Notes on a 65-residue minibinder for the flagellar protein FliJ

A tyrosine on the long helical surface of FliJ stands out at this site: its broad aromatic ring offers a binder something to lie against, and its hydroxyl group can still form a hydrogen bond. Around it the surface is mixed. Phenylalanine, leucine, valine, isoleucine and alanine supply greasy patches, several glutamates supply negative charge, and an arginine and asparagines offer polar partners.

The target is the flagellar FliJ protein, and the sequence shown may be one domain of it. Every structure and every outcome described here is computed, not measured, so whether any of these designs binds in reality is unknown.

Target sequence: MAYQFRFQKLLELKENEKDQSLSEYQQSVSEFENVAEKLYENMSKKELLEQNKEKKLKSGMSVQEMRHYQQFVSNLDNTIYHYQKLVIMKRNQMNQKQEILTEKNIEVKKFEKMREKQFKMFALEDKAAEMKEMDDISIKQFMIQGH

Starting binder sequence: MDLRARLKRLIKRLLRALEREPDEVLFAIIRAIARARRAADSGDEESIRRRIRELERLLEALEKR

Backbone model:
């Protein structure tokens, strides 16, 4: 008689939930990577701007040039600050999705272990039933021959 | 082949390694990535190789923890 796991449909449901969690985690990784890229792009712009300012100060800088520089730096600092907050937020969201994925994987593993245990119990019970049937046959043969 | 492709893969691995790091470490690594990207934009192959080796050492340190 073929063995069928009693909770097979529930295991399949849990596998689907894990797959959904994995997809959500992977999307959160992509989102984190995107905001990190924006942050390092703007940090690079600021470093280059500051190098150019140092060169211009040595050769002389007008009041109007100084004003434009200050405005440009202020806008970059605001943008950098914005992306720093977003990077932290997306990293935290990624960690949350990873925790959910871990929980879903543990649930799948629990059902897989349950399936393995029930199969082992079924195999032992099948062997025991076979041995009892053989013993019953031998007793019947003895009774037929001896009576 | 291709230093730029190697740098892109390395950056991706570094960002994934930052999932549970303190904010200070996170921003320091992102700043190091920015410097490597600038080196790649300059086209100076020696500078790019130097920055890649720095990032590889950082990744090794993060993955050992």
């Amino acid at each position: 008689m073929a063995y069928q796991f009693r909770f097979q449909k529930l295991l399949e449901l849990k596998e689907n939930e894990k797959d959904q969690s994995l997809s959500e985690y992977q999307q959160s990784v992509s989102e984190f990577e995107n905001v990190a890229e924006k942050l390092y792009e703007n940090m690079s712009k600021k470093e280059l701007l500051e190098q150019n300012k140092e060169k211009k100060l040595k050769s002389g800088m007008s009041v109007q040039e100084m004003r434009h520089y200050q405005q440009f730096v202020s806008n970059l600092d605001n943008t950098i600050y914005h992306y720093q907050k977003l990077v932290i937020m997306k990293r935290n969201q990624m960690n949350q999705k990873q925790e959910i994925l871990t929980e879903k994987n543990i649930e799948v593993k629990k059902f897989e272990k349950m399936r393995e245990k029930q199969f082992k119990m079924f195999a032992l019970e099948d062997k025991a039933a076979e041995m009892k049937e053989m013993d019953d046959i031998s007793i019947k043969q003895f009774m037929i021959q001896g009576h | 082949m291709d230093l730029r492709a190697r740098l892109k893969r390395l950056i991706k691995r570094l960002l994934r390694a930052l999932e549970r790091e303190p904010d200070e470490v996170l921003f320091a690594i992102i700043r190091a990535i920015a410097r490597a990207r600038r080196a790649a934009d300059s086209g100076d192959e020696e500078s790019i190789r130097r920055r890649i080796r720095e990032l590889e050492r950082l990744l090794e340190a993060l993955e050992k923890r």

The tyrosine is target Tyr40. In the starting model, the binder meets the site with two helices and the loop between them. From the first helix, binder Leu15 rests against target Phe32, Glu33 and Ala36, while binder Glu19 reaches Tyr25, Met94, Asn95 and Gln98. From the second, binder Leu26, Phe27, Ile30, Ile33 and Ala34 cover a mostly apolar strip, with Tyr40 near one end. Binder Asp23 pairs with target Arg91, and binder Arg35 and Arg38 pair with target Glu47. Each candidate below is a change to the best design so far, called the reference.

The first candidate changes leucine 26 to tyrosine, near the start of the binder's second helix. Predicted binding is far weaker, and the reference stays as it is. In the reference, Leu26 sits against target Phe32 and Val87, two apolar side chains. The variant is not modelled in a dependable position, so its new contacts cannot be read. A likely reason is size: tyrosine is much bulkier than leucine and carries a polar hydroxyl into a greasy spot.

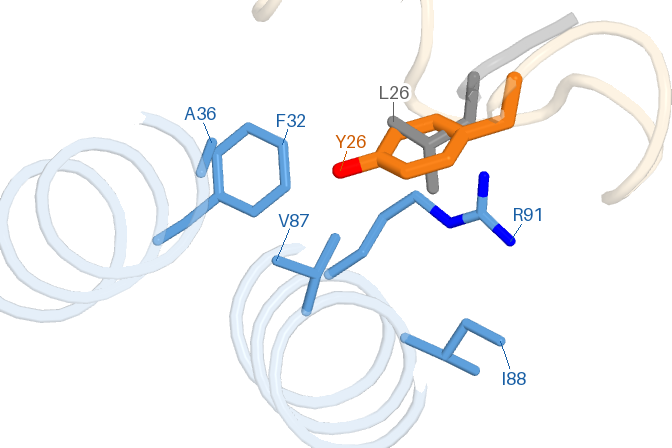
Binder leucine 26 to tyrosine, with the old side chain in gray, the new one in orange and target Phe32, Ala36, Val87, Ile88 and Arg91 in blue. These views use one predicted model apiece and draw its polar contacts as dashes; the description keeps to bonds found in a majority of the models.

Next comes arginine 16 to tyrosine, on the first helix. This candidate comes out behind in the prediction, and the change is dropped. The arginine lies along target Val29; the tyrosine instead forms a hydrogen bond with target Tyr25. Nearby, binder Glu19 loses its own hydrogen bond to Tyr25 and its contact with Met94, though it now touches Asn95, and Leu15 no longer reaches Glu33. The new bond may therefore largely replace an old one rather than add to it.

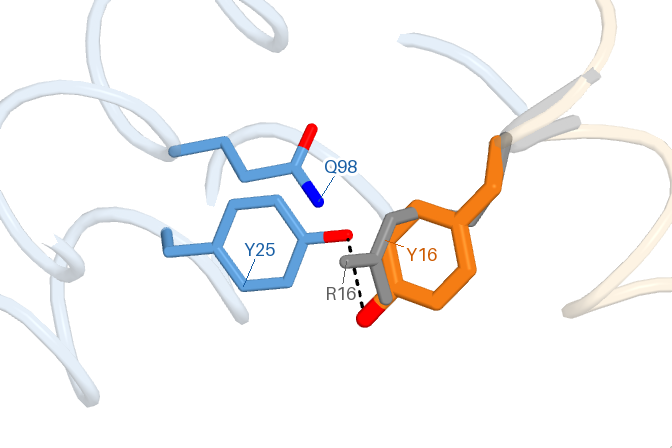
Binder arginine 16 to tyrosine, with the old binder laid onto the new pose and target Tyr25 and Gln98 shown.

Leucine 15 to arginine is the next candidate, one position earlier on the same helix. Here too predicted binding is weaker, and leucine stays. The leucine covers target Phe32, Glu33 and Ala36, whereas the arginine finds no lasting partner on the target, even with Glu33 close by. Binder Leu18 picks up Phe32, but contacts made by Arg16, Ile33 and Ala34 disappear. A charged side chain probably gains little where the leucine had been covering mostly apolar surface.

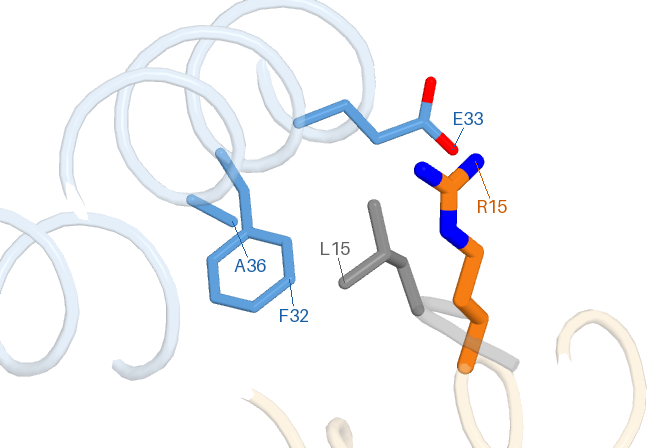
Binder leucine 15 to arginine, with target Phe32, Glu33 and Ala36 shown.

Two changes arrive together in the next candidate: leucine 18 to isoleucine on the first helix and isoleucine 30 to tyrosine on the second. The pair comes out far behind, and neither is kept. Leu18 has only a glancing contact with target Arg91, while Ile30 sits among Leu39, Tyr40 and Met43. The model does not place the variant reliably, so its contacts say nothing useful. The bulk of tyrosine at position 30 is a possible cause, but the two changes are not separated here.

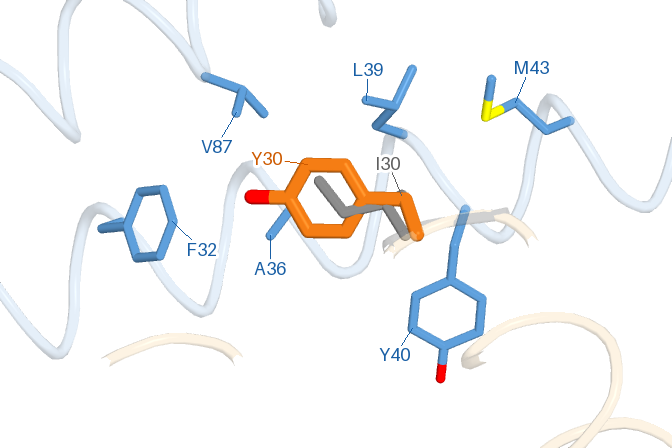
Binder isoleucine 30 to tyrosine, with target Phe32, Ala36, Leu39, Tyr40, Met43 and Val87 shown.

Isoleucine 33 to lysine follows, on the second helix. Predicted binding falls by a large margin, and the reference is unchanged. The isoleucine lies against the ring of target Tyr40. No trustworthy placement comes back for the lysine, so what it would touch is unknown. Exchanging an apolar side chain for a charged one plausibly costs the contact with the aromatic ring.

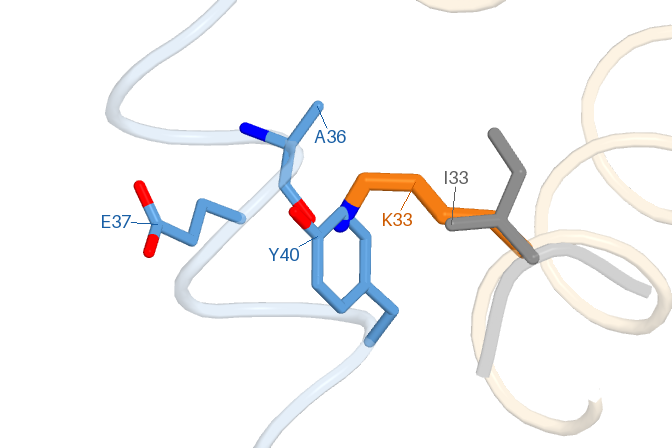
Binder isoleucine 33 to lysine, with the variant laid onto the earlier design's pose and target Ala36, Glu37 and Tyr40 shown.

The next candidate combines leucine 26 to isoleucine with alanine 34 to leucine, both on the second helix. It does much worse in the prediction, and both changes are set aside. Leu26 holds its place against target Phe32 and Val87; Ala34 touches Tyr40 and, through its backbone, makes a hydrogen bond to Ser44. The variant has no reliable placement in the model. Both new residues are apolar, so loss of greasy character does not explain the result, and the contacts do not show which change matters.

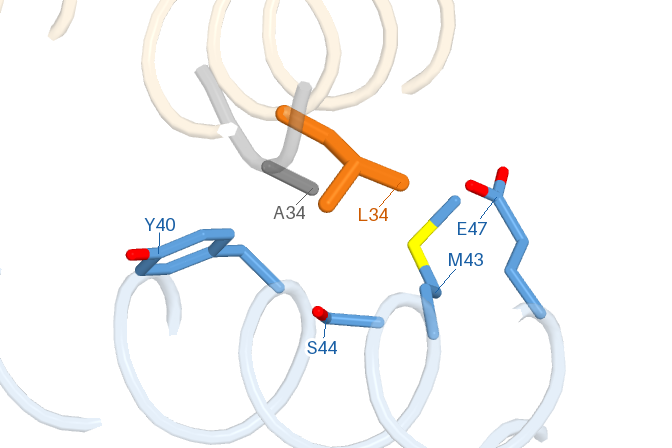
Binder alanine 34 to leucine, with target Tyr40, Met43, Ser44 and Glu47 shown.

Alanine 34 to phenylalanine is tried next, at the same position but alone. This candidate comes out ahead, and phenylalanine 34 is carried forward in the new reference. The small alanine touches only Tyr40 and holds Ser44 through its backbone. The phenylalanine gives up the Ser44 bond and spreads over target Ala36, Glu37 and Tyr40. The binder also shifts on the target: Leu15 loses its listed contacts, while Leu18 reaches Phe32, Leu26 reaches Ile88 and Ile30 reaches Ala36. The larger aromatic surface beside Tyr40 probably helps, although the shift contributes in ways that cannot be separated.

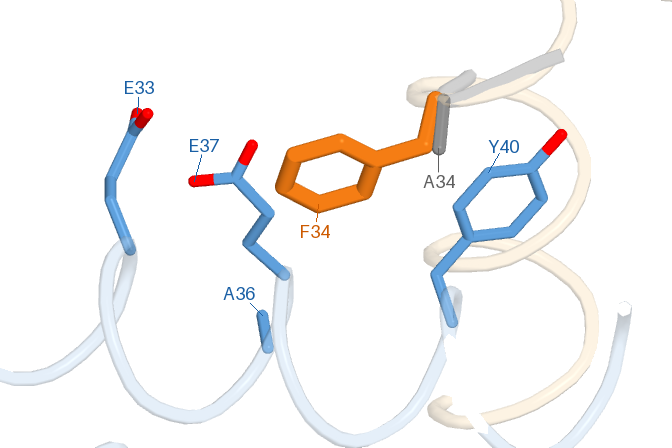
Binder alanine 34 to phenylalanine, with the old binder laid onto the new pose and target Glu33, Ala36, Glu37 and Tyr40 shown.

Two changes near the turn between the helices make up the next candidate: glutamate 19 to glycine and aspartate 23 to isoleucine. Predicted binding is far weaker, and the reference keeps both acids. At position 19 the backbone hydrogen bond to target Asn95 survives. At position 23 the contact with Ile88 survives too, but the salt bridge to Arg91 is gone, since isoleucine has no charge to offer. That lost pairing is a reasonable suspect, though glycine, which tends to loosen helices, may share the blame.

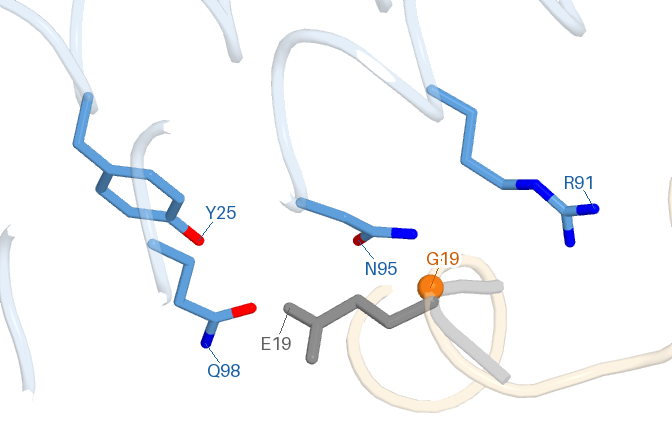
Binder glutamate 19 to glycine, with target Tyr25, Arg91, Asn95 and Gln98 shown.

Now leucine 18 to methionine and arginine 31 to methionine are made together, one on each helix. The candidate comes out ahead in the prediction, and both methionines join the reference. Met18 keeps what Leu18 had, a contact with target Phe32 and a backbone hydrogen bond to Arg91. Met31 still lies on Tyr40 and Met43 but gives up the arginine's salt bridge to Glu47. Binder Arg35 takes over that pairing, and Arg38 gains one with Glu37. The charge lost at position 31 thus seems to be covered by its neighbours; which methionine brings the gain is not resolved.

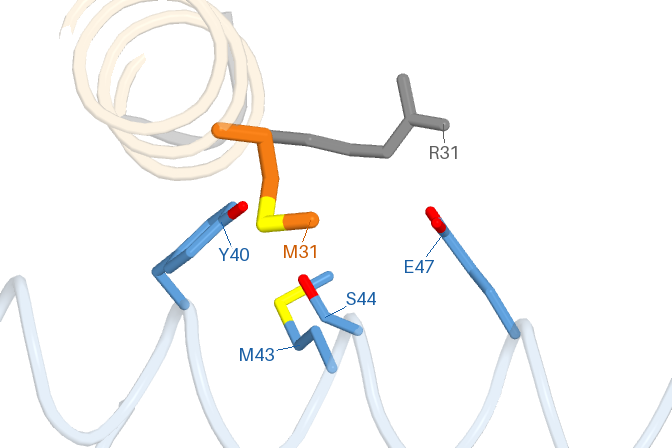
Binder arginine 31 to methionine, with target Tyr40, Met43, Ser44 and Glu47 shown.

Isoleucine 30 to valine trims a single side chain on the second helix. Predicted binding is about the same, and isoleucine remains in the reference. In the current model, Ile30 touches target Phe32, Ala36 and Val87; the shorter valine keeps only Ala36. Elsewhere, Met18 now touches Arg91 and Arg38 pairs with Glu41, while Asp23 loses its salt bridge to Arg91. The smaller side chain is still apolar, which may be why the exchange is tolerated.

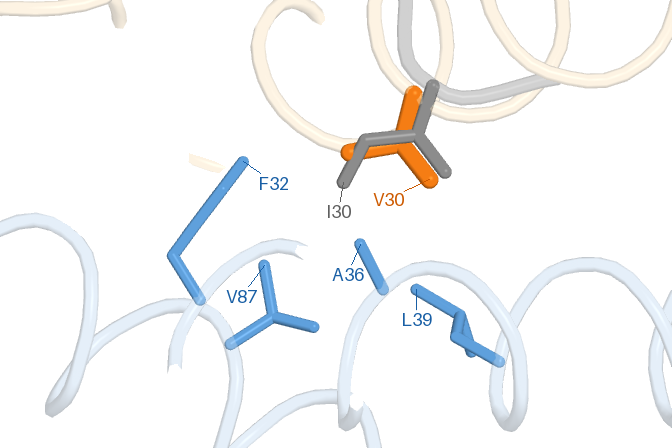
Binder isoleucine 30 to valine, with target Phe32, Ala36, Leu39 and Val87 shown.

Leucine 26 to threonine returns to a position already tried with tyrosine. This time the prediction hardly moves, and leucine is retained. The leucine lies against target Phe32, Val87 and Arg91. Threonine gives up the two apolar partners, touches Ile88 instead and forms a hydrogen bond with Arg91. Binder Met18 also meets Arg91, while the Arg38 pairing with Glu37 is lost. A small side chain that can bond to the arginine appears to make up for the missing greasy contact.

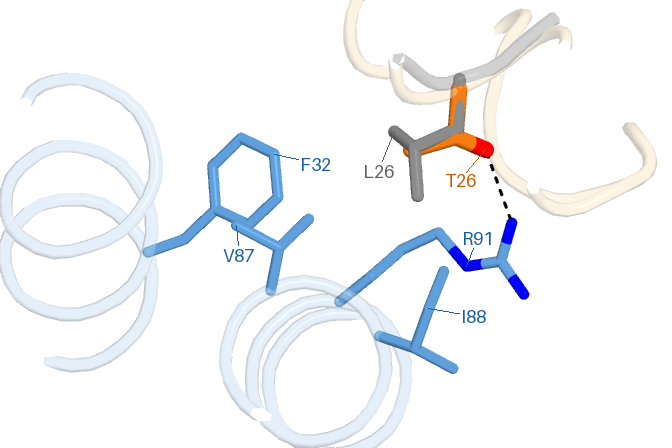
Binder leucine 26 to threonine, with target Phe32, Val87, Ile88 and Arg91 shown.

The following candidate carries phenylalanine 27 to methionine and arginine 35 to glutamate, both on the second helix. It falls behind the reference, and neither change is adopted. Phe27 reaches target Leu39, Gln84, Val87 and Ile88; the methionine holds only Gln84 and Ile88. Arg35 pairs with Glu47, while its glutamate replacement merely touches Tyr40. Reversing the charge next to a target glutamate is a likely source of trouble, but the two changes are tested only as a pair.

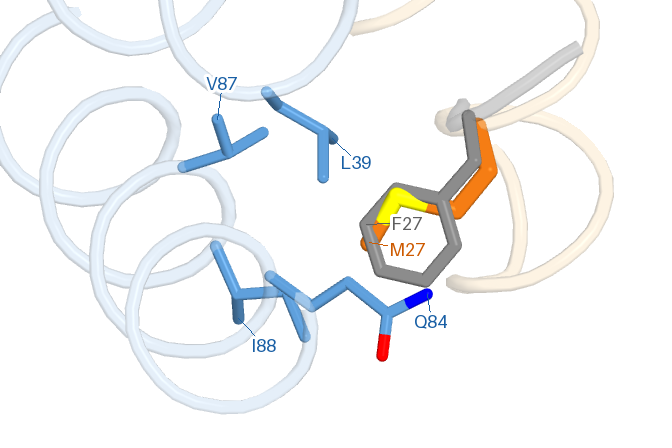
Binder phenylalanine 27 to methionine, with target Leu39, Gln84, Val87 and Ile88 shown.

Isoleucine 30 to leucine is paired with arginine 37 to tyrosine. Predicted binding is weaker, and the reference stands. Leu30 keeps target Phe32 and Ala36 but loses Val87. Arg37 forms a salt bridge with Glu33, whereas the tyrosine settles on nothing in the target. Losing a positive charge opposite a glutamate may be the larger cost, since valine at position 30 was tolerated with fewer contacts, yet the pair leaves this open.

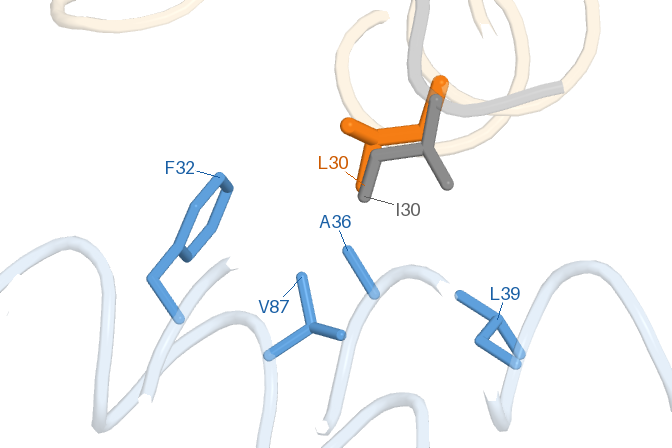
Binder isoleucine 30 to leucine, with target Phe32, Ala36, Leu39 and Val87 shown.

Leucine 26 to aspartate puts a negative charge where leucine and threonine have both been modelled. The candidate drops far behind, and leucine stays. The aspartate makes no lasting contact, not even with the nearby Arg91, and the leucine's hold on Phe32, Val87 and Arg91 is lost. The damage spreads: Met18 and Ile30 both lose Phe32, and the backbone bond from Glu19 to Asn95 disappears. A full charge is probably poorly suited to a position bordered by Phe32 and Val87.

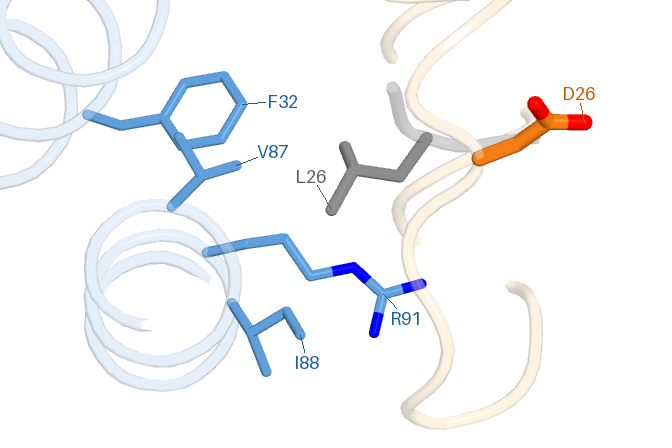
Binder leucine 26 to aspartate, with target Phe32, Val87, Ile88 and Arg91 shown.

Phenylalanine 27 to isoleucine revisits that position on its own. The two designs are nearly level in the prediction, so phenylalanine is kept. The isoleucine still touches target Leu39 and Gln84, gains Met43, and lets go of Val87 and Ile88. One apolar set of contacts is traded for another, which fits the lack of any clear change.

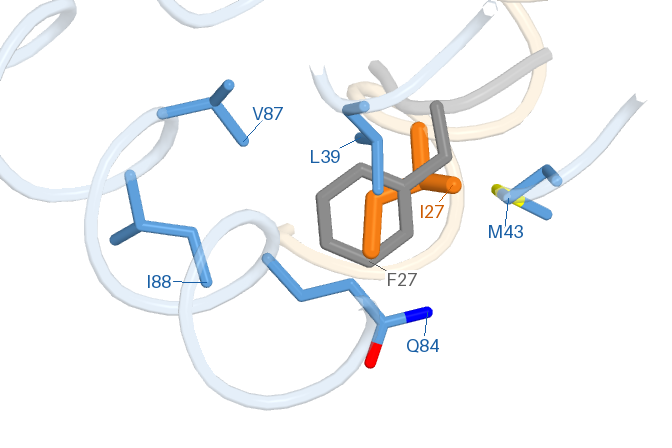
Binder phenylalanine 27 to isoleucine, with target Leu39, Met43, Gln84, Val87 and Ile88 shown.

At the far end of the contact strip, arginine 38 becomes tyrosine. Predicted binding stays about where it was, and arginine is retained. The arginine pairs with target Glu37 and lies against Tyr40. The tyrosine still touches Tyr40 and replaces the salt bridge with a hydrogen bond to Glu37, while binder Arg35 also comes to rest on Tyr40. Both side chains can serve an acid and a ring, which may explain the even result.

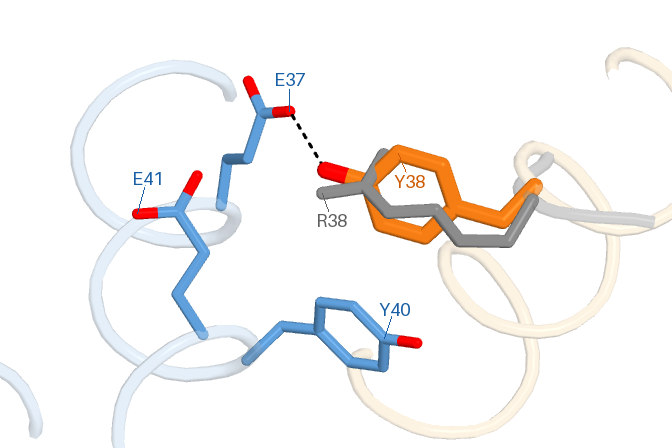
Binder arginine 38 to tyrosine, with target Glu37, Tyr40 and Glu41 shown.

Leucine 15 to phenylalanine and glutamate 19 to methionine come as a pair on the first helix. Predicted binding is stronger, and both changes pass into the reference. Since the binder's earlier shift, Leu15 has only grazed target Phe32 and Glu33; Phe15 now lies firmly on Phe32 and Met94. Met19 keeps the contact with Asn95 and the backbone hydrogen bond to it, and adds Met94. More apolar surface around Phe32 and Met94 is a plausible reason, with the credit shared because neither change is tested alone.

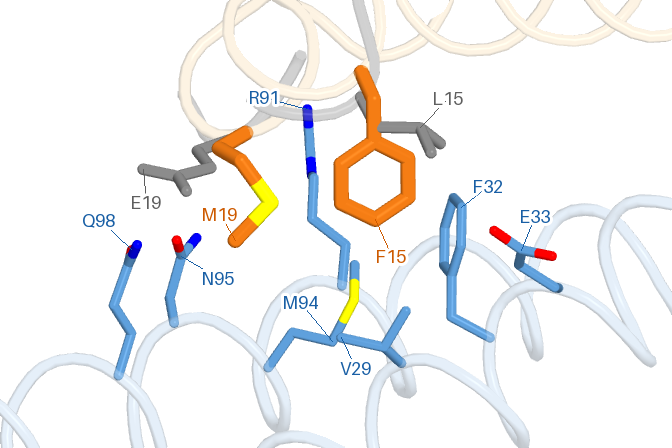
Binder glutamate 19 to methionine and leucine 15 to phenylalanine, with target Val29, Phe32, Glu33, Arg91, Met94, Asn95 and Gln98 shown.

Two arginines turn acidic in the next candidate: arginine 6 to glutamate and arginine 38 to aspartate. The prediction shows no real difference, and both arginines stay. Position 6 has no steady contact with the target before or after. At position 38 the arginine rests on Tyr40, and the aspartate does the same while adding a hydrogen bond to it. Binder Arg35 also touches Tyr40, and Arg37 moves its salt bridge from Glu33 to Glu37. The other arginines still serve the target's acids, which may soften the loss of charge.

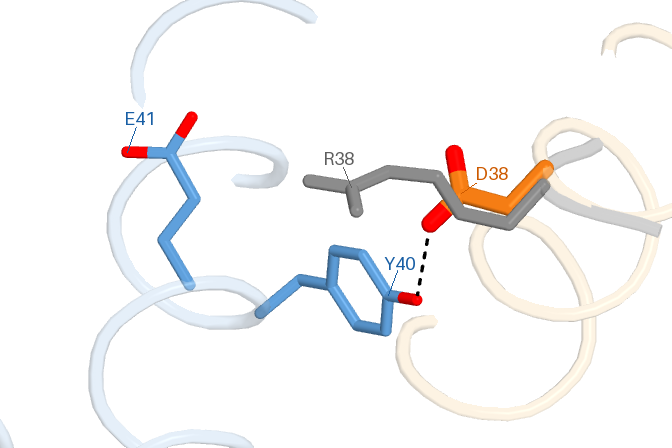
Binder arginine 38 to aspartate, with target Tyr40 and Glu41 shown.

Arginine 35 to lysine keeps the positive charge but changes the group that carries it. Predicted binding is again about the same, so arginine is kept. Both side chains form a salt bridge with target Glu47, and no other contact changes. The simplest reading is that the positive charge is what counts here.

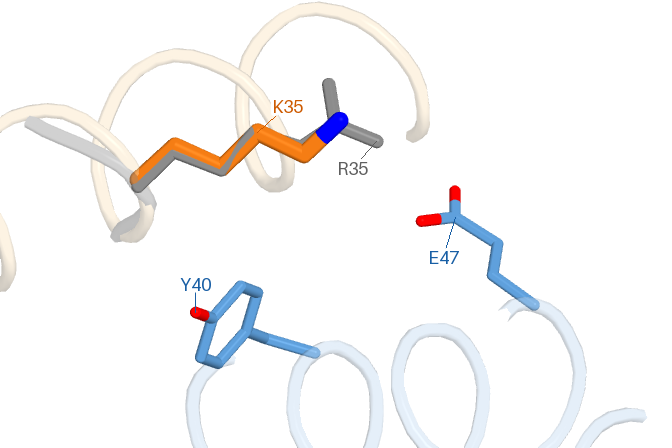
Binder arginine 35 to lysine, with target Tyr40 and Glu47 shown.

The overall best is therefore the reference that took in phenylalanine 15 and methionine 19, along with the earlier phenylalanine 34, methionine 18 and methionine 31. Its predicted binding is far stronger than that of the starting design, and its modelled interface is confident.

Final binder sequence: MDLRARLKRLIKRLFRAMMREPDEVLFAIIMAIFRARRAADSGDEESIRRRIRELERLLEALEKR

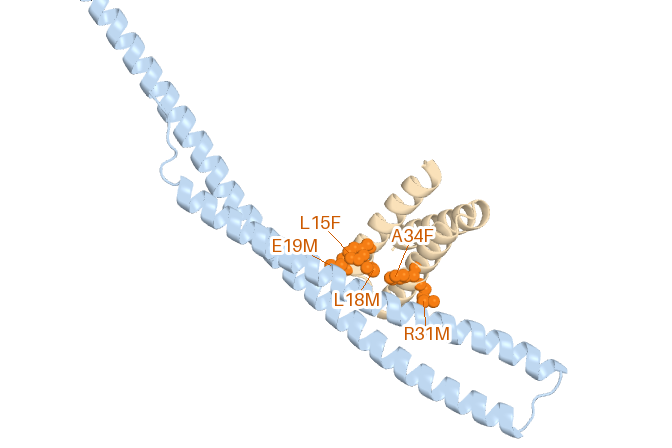
The whole final complex, with the target in pale blue, the binder in pale orange and the side chains that differ from the start as orange spheres.

Taken together, the predictions favor a binder that lays an apolar strip along this face of FliJ and places charge at its edges. On the second helix, position 34 favors a large aromatic side chain: phenylalanine covers target Ala36, Glu37 and Tyr40, and it comes out ahead when tested alone. Position 26 works with leucine or threonine, against Phe32 and Val87 or bonded to Arg91, but tyrosine and aspartate there are both strongly disfavored. Position 27 accepts phenylalanine or isoleucine over Leu39 and Gln84. Position 30 accepts isoleucine or valine near Ala36; leucine and tyrosine appear only in weaker pairs, so their own effects remain uncertain. Lysine at position 33 is best avoided, at least in the starting design, where it was tried.

On the first helix, position 15 wants an apolar side chain facing Phe32. Arginine is disfavored there, while phenylalanine belongs to a favored pair with methionine 19, which lies on Met94 and Asn95. Methionines at 18 and 31 also arrive as a favored pair, so their separate worth is unknown. Replacing arginine 16 with tyrosine is not favored.

For charge, position 35 wants a positive side chain opposite Glu47, and arginine and lysine serve equally well. Arginine 37 can pair with Glu33 or Glu37 and is sensible to keep, though its loss is tested only alongside another change. Position 38 is forgiving: arginine, tyrosine and aspartate all come out about level. Aspartate 23 is worth keeping for its salt bridge to Arg91, with the caution that its removal is tested only together with glycine 19, and that the valine 30 candidate holds level without that bridge. The broad warning is against placing charge within the apolar strip or giving up positive charge that faces the target's glutamates without a neighbour to take over.